A histidine sits in a surface loop of CutA, the divalent-cation tolerance protein from Alphaproteobacteria, with a proline on one side and two acidic residues on the other. Flanked by helices and strands, it marked the site for a ranked series of nanobody variants. All structures and binding effects here were computed, not observed.

The target: MSHSWTYTTWPDPDSAEAAAKQLIEEKLCACANVFRGMISVYRWQGKVETAQEAIMVLKTRTDLAPALCERIVALHPHDEPCVLSLPVDTAGSAAGFLDWIDRETRPSS

The starting nanobody: QVQLVESGGGLVQPGGSLRLSCAASGFTIGSHNVTWVRQAPGKGPEWIAVIGKTGVTLRTDSTKGRFTISRDNAKNTLYLQMTSLKPEDTALYYCAKNRFGPGGIEYRGPGTQVTVSS

Numbering runs sequentially along each chain, with no antibody scheme. At the start, the binder's CDR1 and CDR3 met that histidine, His78, and its loop. CDR3 also reached the target's strands at Tyr42, Trp44, Glu49 and Glu53, while CDR2 and the framework lay against the helices. Each mutant was built on the best design so far, the incumbent, and its edits were kept only if it ranked higher.

The first mutant had valine in place of Asn33 and methionine in place of Asn98, and the target was predicted to find it a far looser partner. In CDR1, Asn33 had hydrogen-bonded to the backbone of the target's His76 and His78, while Asn98 in CDR3 had rested against His78. Valine's side chain cannot make such bonds, a plausible cost, though the mutant could not be placed reliably.

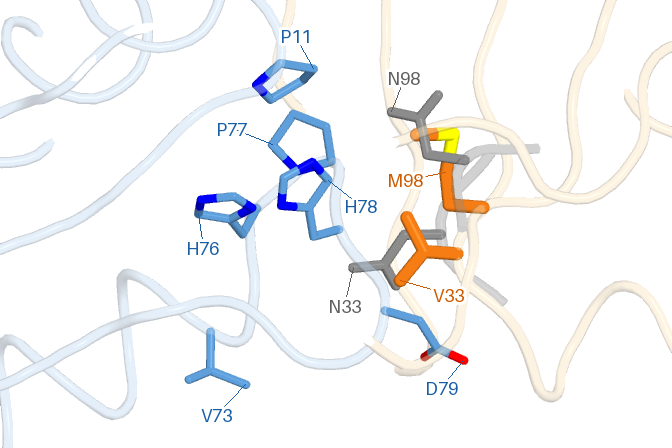
Valine in place of Asn33 and methionine in place of Asn98, with old side chains gray, new ones orange and target residues, including His76 and His78, blue. These views use one predicted model apiece and draw its polar contacts as dashes; the description keeps to bonds found in a majority of the models.

Adding phenylalanine in place of Asn33, arginine in place of Lys53 and serine in place of Gly101 was expected to weaken binding. No dependable structure emerged. Losing Asn33's hydrogen bonds was again a suspect, but serine may also have disturbed Gly101's backbone bond to the target's His78. Lys53 had only grazed the site.

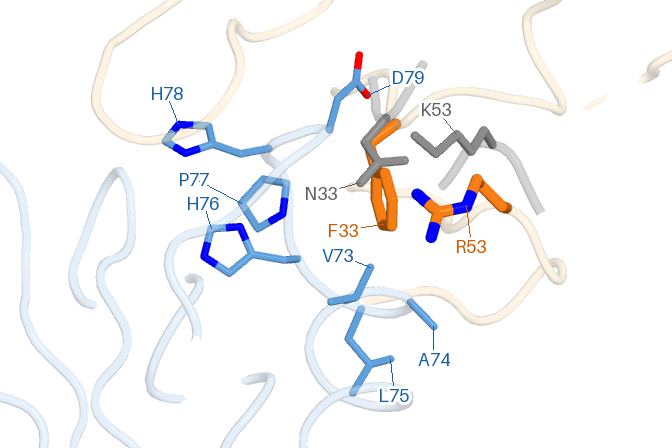
Phenylalanine in place of Asn33 and arginine in place of Lys53, near target residues Val73 to Asp79.

For the binder carrying glycine in place of both Phe100 and Pro102, plus proline in place of Gly103, modelled association was favored over the incumbent. Position 100 lost its packing against the target's Trp44 but kept its backbone bond to Glu80. Pro103 settled against the target's Tyr42, Ala51 and Glu53, and the backbones of Gly102 and Arg99 took over bonding to His78. A more flexible CDR3 may have fitted more easily. All three edits were carried forward.

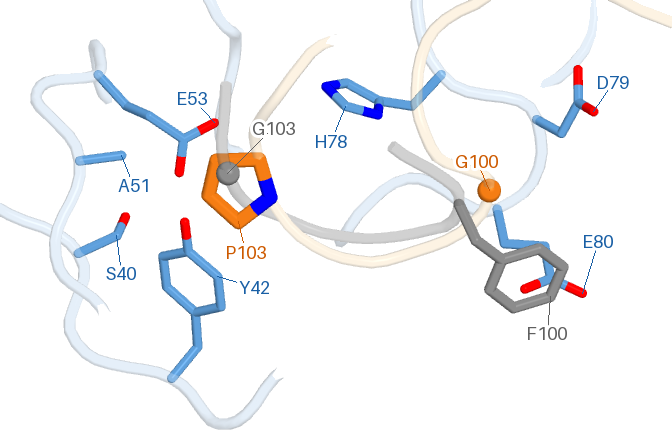
Proline in place of Gly103 and glycine in place of Phe100, with the target's Tyr42, Glu53 and Glu80.

The predicted interaction suffered badly with alanine in place of both Gly52 and Arg59, and serine in place of Pro103. Proline's packing on the target's strands was the obvious thing at stake, since the two CDR2 residues had hardly touched CutA. They might have supported the nanobody's own shape, but without a trustworthy model the cause stayed open.

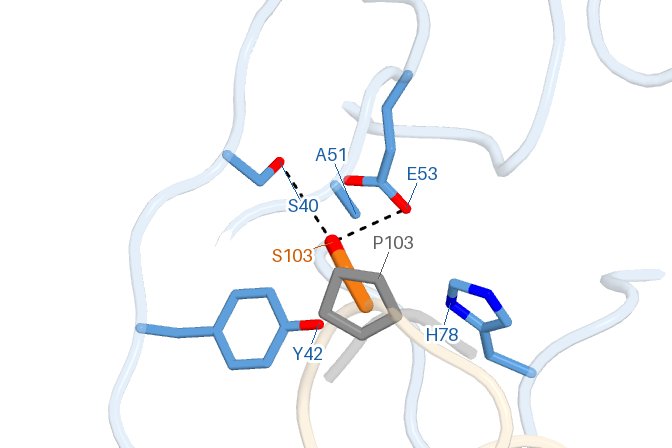
Serine in place of Pro103, beside the target's Tyr42, Ala51 and Glu53.

With glutamate in place of Gly100, histidine in place of Gly101 and threonine in place of Pro103, the computed interface became weaker. His101 gained a hydrogen bond to the target's Glu80, and Thr103 bonded to its Tyr42 and Glu53. However, position 100 traded its backbone bond with Glu80 for a negative charge beside that same acid, which may have outweighed the gains.

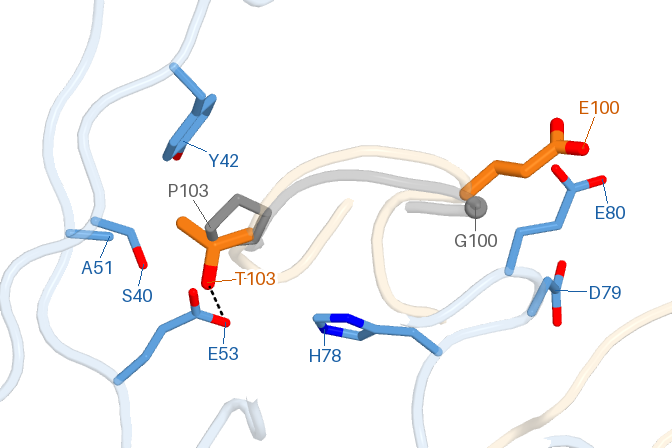
Threonine in place of Pro103 and glutamate in place of Gly100, with the target's Tyr42, Glu53 and Glu80.

When the binder carried isoleucine in place of Leu58, asparagine in place of Arg99 and tyrosine in place of Gly100, its predicted affinity fell sharply. Leu58 had leaned on the target's Ala18 and Ala19, Arg99 had lain against Trp44 and formed a salt bridge with Glu49, and Gly100 had bonded to Glu80. The new complex was too uncertain to show which contacts survived.

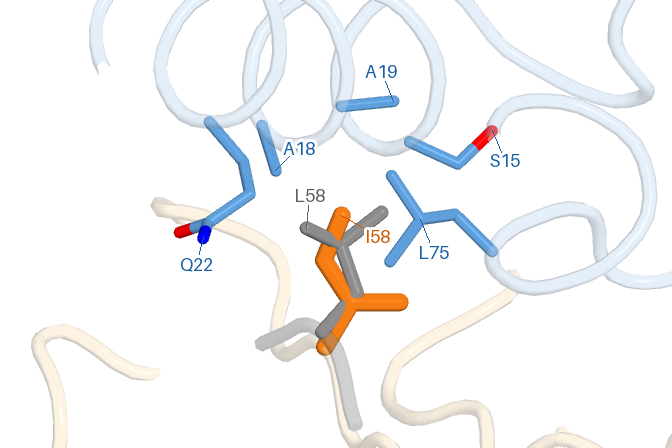
Isoleucine in place of Leu58, near the target's Ala18, Ala19 and Leu75.

Alanine in place of Val56 and glycine in place of Pro103 gave the target what was predicted to be a tighter partner. Position 56 moved from the target's Arg71 and Leu75 to Ala74. Gly103 exchanged proline's packing for backbone hydrogen bonds to the target's Glu53 and His78, and Gly100 gained a bond to Asp79, although other CDR3 bonds to that loop lapsed. Glycine has the backbone NH that proline lacks, which may have helped, but neither edit was tested alone. This mutant became the incumbent.

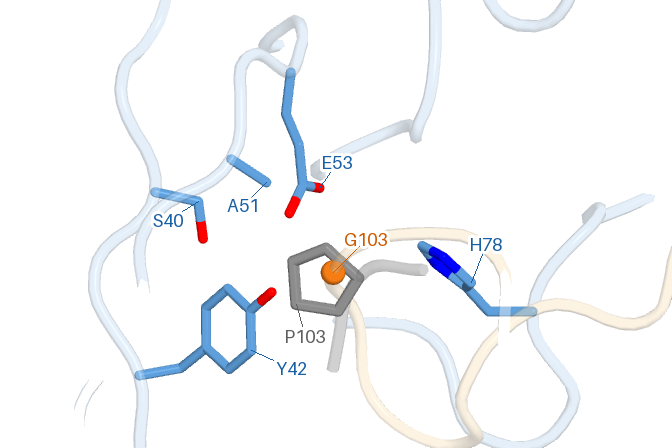
Glycine in place of Pro103, with the target's Tyr42, Glu53 and His78.

Adding serine in place of Ala56 and glutamate in place of Arg99 was expected to leave binding about the same, so the incumbent stayed. Arginine's contacts with the target's Tyr42, Trp44 and Glu49 disappeared. In exchange, Glu99 bonded backbone to backbone with the target's Glu80, and Ser56 hydrogen-bonded to its Arg71. The binder's Trp47 also changed partners, suggesting a shifted fit that offset the loss.

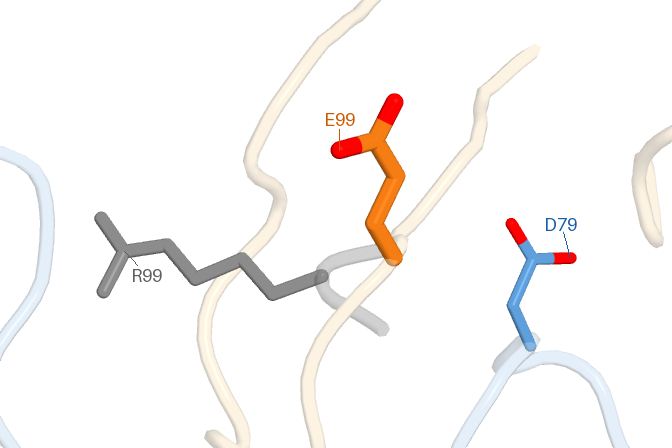
Glutamate in place of Arg99 near the target's Asp79, with the old binder laid onto the new pose.

With valine in place of Leu58, serine in place of Gly102 and lysine in place of Gly103, modelled association was strongly disfavored. The shorter valine no longer reached the target's Ala19, and Ser102 made little contact. Lys103 lay against the target's Tyr42 without glycine's bonds to Glu53 and His78, so both ends of the interface probably paid.

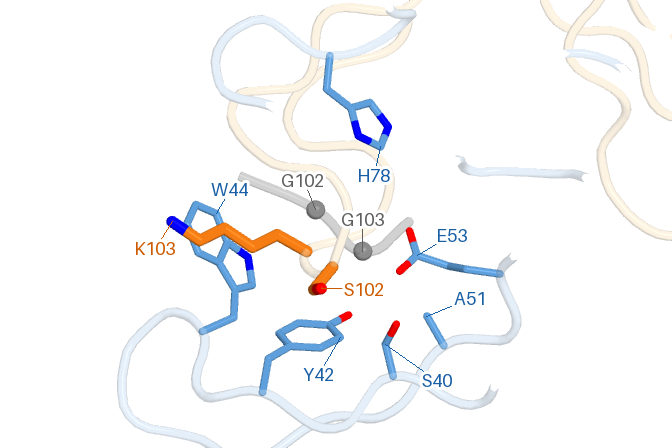
Lysine in place of Gly103 and serine in place of Gly102, by the target's Tyr42, Glu53 and His78.

The computed interaction suffered in the mutant with phenylalanine in place of Gly101 and serine in place of Gly103. The new ring found no lasting partner, and Ser103 merely pressed against the target's Glu53. Gly102 picked up a bond to the target's His78, apparently too little to replace those lost at position 103 and between Gly100 and the target's Asp79.

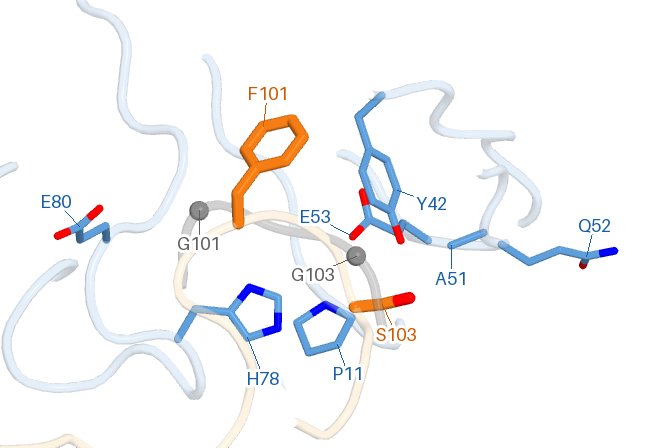
Serine in place of Gly103 and phenylalanine in place of Gly101, with the target's Glu53, His78 and Glu80.

With histidine in place of Arg99, arginine in place of Gly102 and tyrosine in place of Glu106, the interface was predicted to weaken. His99 only brushed the target's Trp44 and lost the links to Tyr42 and Glu49, while position 106 also came away from Trp44. Arg102 found the target's Tyr42, seemingly a poor exchange.

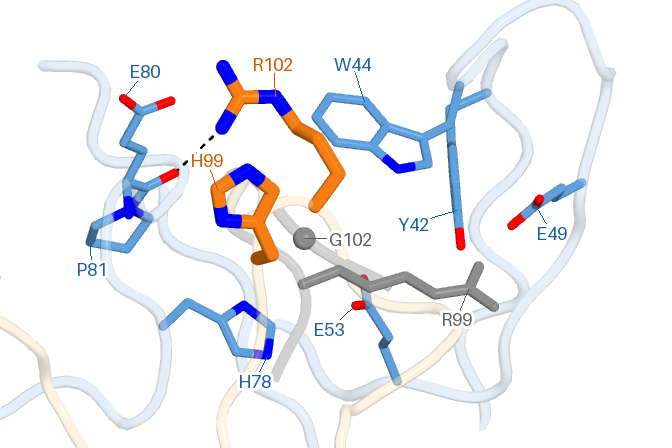
Histidine in place of Arg99 and arginine in place of Gly102, near the target's Tyr42, Trp44 and Glu49.

Once the binder carried arginine in place of Ala56 and leucine in place of Gly102, its expected affinity dropped steeply. Arg56 left the target's Ala74 and sat beside Arg71, where like charges probably repelled. Leu102 added packing against the target's Thr9 and Tyr42, but Gly100 lost its bond to Asp79, hinting that the extra bulk displaced CDR3.

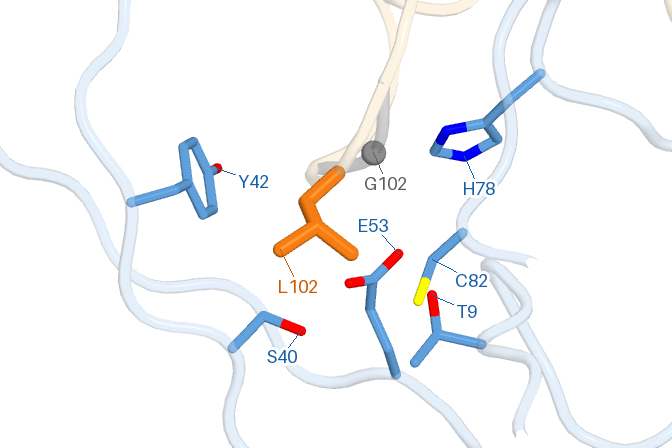
Leucine in place of Gly102, with the target's Thr9, Tyr42 and His78.

Arginine in place of His32 and phenylalanine in place of Gly103 made the nanobody a much looser partner in the prediction. His32 had both touched and hydrogen-bonded to the target's Asp79, and Gly103 had brought the backbone up to Glu53 and His78. A large ring might prevent that approach, though no credible arrangement was found to check this.

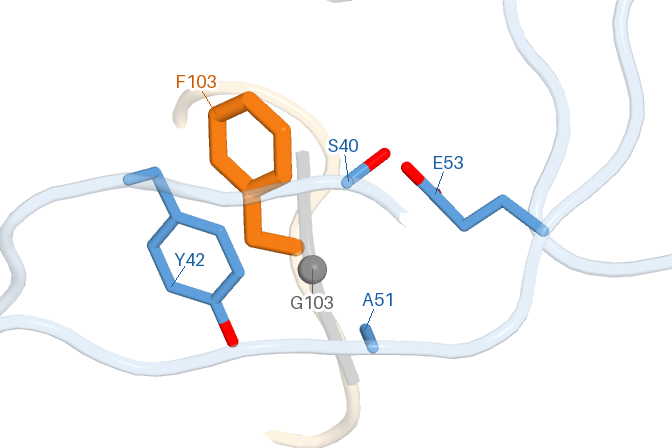
Phenylalanine in place of Gly103, beside the target's Ser40, Tyr42, Ala51 and Glu53.

Adding arginine in place of Lys53 and tyrosine in place of Asn98 was expected to tighten binding. Where lysine had scarcely reached the target's Asp79, the binder's Arg53 formed a salt bridge with it and hydrogen-bonded to its backbone. Tyr98 extended asparagine's contact with the target's His78 to Pro11 and Pro77, and aromatic rings often sit well on prolines. Either edit or both could explain the gain, and both entered the incumbent.

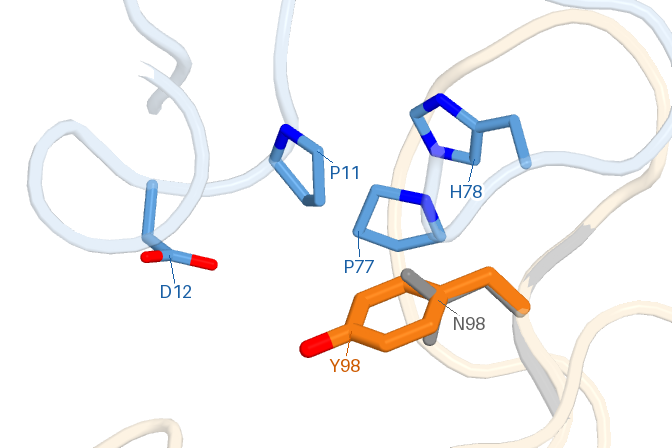
Tyrosine in place of Asn98, among the target's Pro11, Pro77 and His78.

For the binder with lysine in place of Arg53, aspartate in place of Thr54 and serine in place of Gly103, computed association was heavily disfavored. Position 53 lost its hold on the target's Asp79, as did Gly100, and Asp54 stayed at the margin. Ser103 bonded to the target's Tyr42 and Glu53 but let go of His78, suggesting that new bonds to the strands could not repay losses at the loop.

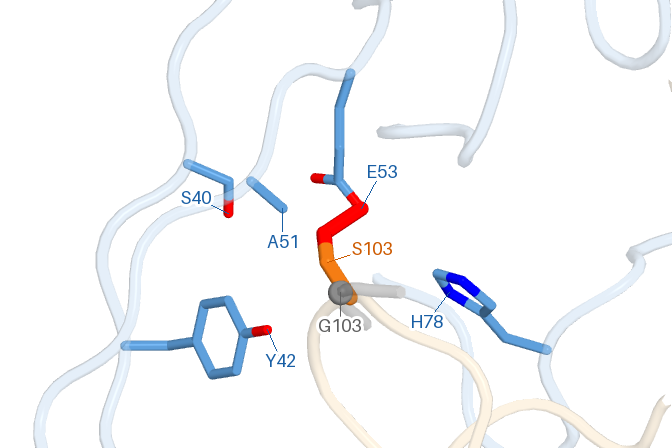
Serine in place of Gly103, with the target's Tyr42, Glu53 and His78.

The modelled interaction suffered greatly with lysine in place of Tyr98 and proline in place of Arg99. Lys98 kept the target's His78 but lost Pro11 and Pro77, and Pro99 made none of arginine's contacts with the strands. Backbone bonds to the target's Asp79 and Glu80 passed from Gly100 to its neighbors, as though CDR3 had slipped out of register.

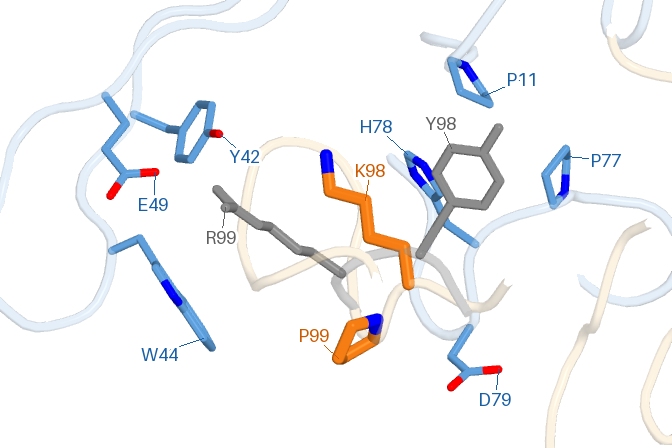
Lysine in place of Tyr98 and proline in place of Arg99, near the target's Trp44, Glu49 and His78.

With phenylalanine in place of Leu58 and asparagine in place of Gly100, the predicted interface became far weaker. The contacts explained this poorly: Phe58 kept leucine's partners and added the target's Gln22, while Asn100 kept glycine's backbone bonds. The binder's Trp47 and Ala56 lost some packing, so the larger ring may have nudged the surfaces apart.

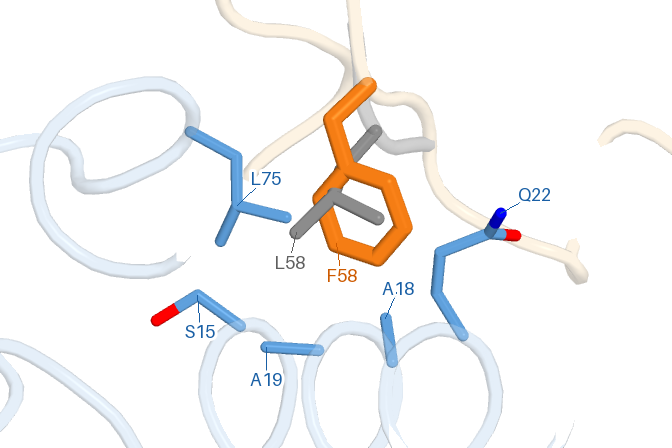
Phenylalanine in place of Leu58, with the target's Ala18, Ala19, Gln22 and Leu75.

When the binder carried proline in place of Gly103 and tyrosine in place of Glu106, its computed affinity fell. Tyr106 lay against the target's Trp44, as glutamate had. Proline regained its packing on the strands but gave up glycine's bonds to the target's Glu53 and His78, and Gly100 lost Asp79. This mirrored the earlier proline-to-glycine edit and strengthened the case for glycine here.

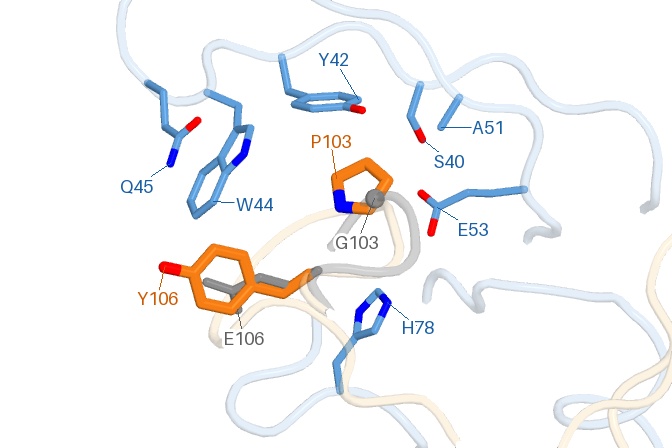
Proline in place of Gly103 and tyrosine in place of Glu106, by the target's Tyr42, Trp44 and Glu53.

With valine in place of Thr57 and tryptophan in place of Leu58, the target was predicted to find the binder a far looser partner. Position 57 made little contact either way. Trp58 reached the target's Gln22 but lost Ala19, perhaps being too large for leucine's seat between the helices. The binder's Arg53 even gained a salt bridge to the target's Glu80, so contacts alone did not account for so large a drop.

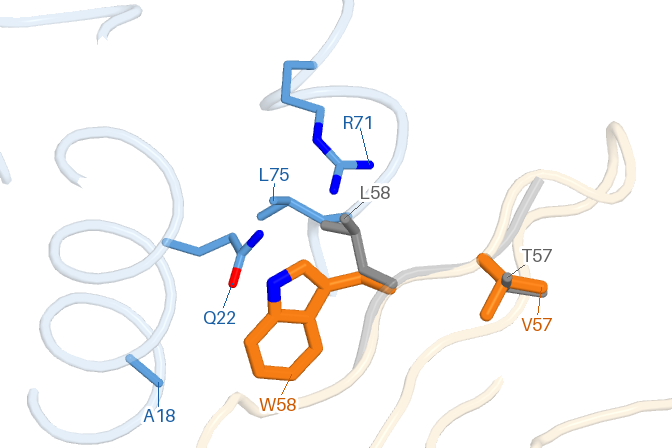
Tryptophan in place of Leu58 and valine in place of Thr57 near the target's Ala18, Gln22, Arg71 and Leu75, with the old binder laid onto the new pose.

The best design overall was therefore the mutant that brought in Arg53 and Tyr98, which also inherited Ala56, Gly100 and Gly102. Its interface was modelled with confidence, and it was predicted to bind far better than the start.

Its sequence: QVQLVESGGGLVQPGGSLRLSCAASGFTIGSHNVTWVRQAPGKGPEWIAVIGRTGATLRTDSTKGRFTISRDNAKNTLYLQMTSLKPEDTALYYCAKYRGGGGGIEYRGPGTQVTVSS

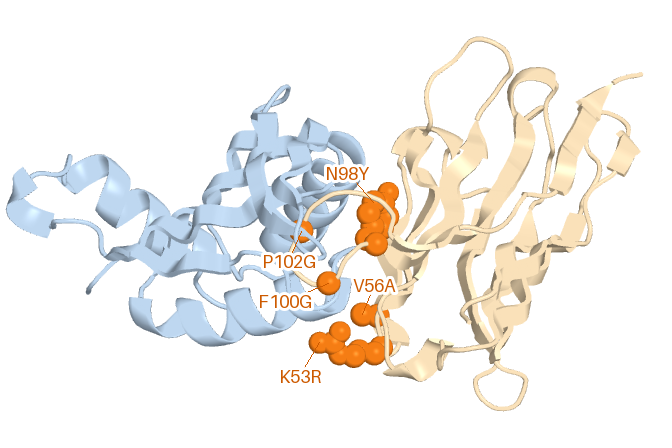
The whole final complex, with the target pale blue, the binder pale orange and side chains that differ from the start as orange spheres.

Because edits always came in groups, the lessons for single positions are inferences. Around the target's His78 loop, the predictions favored hydrogen-bonding side chains at the binder's His32 and Asn33, positive charges at Arg53 and Lys97 facing the target's Asp79, and an aromatic ring at 98. They also favored a glycine-rich CDR3 tip, with Gly100 and Gly103 bonding through the backbone. Arg99 suited the target's Tyr42, Trp44 and Glu49, although one mutant with glutamate there held level. Against the helices, the preferred binder had leucine at 58 and a small residue at 56, alongside framework Trp47.

The predictions went against mutants with hydrophobic residues at binder position 33, beta-branched or aromatic residues at 58, added bulk from 100 to 103, or like charges beside the target's Arg71 and Glu80.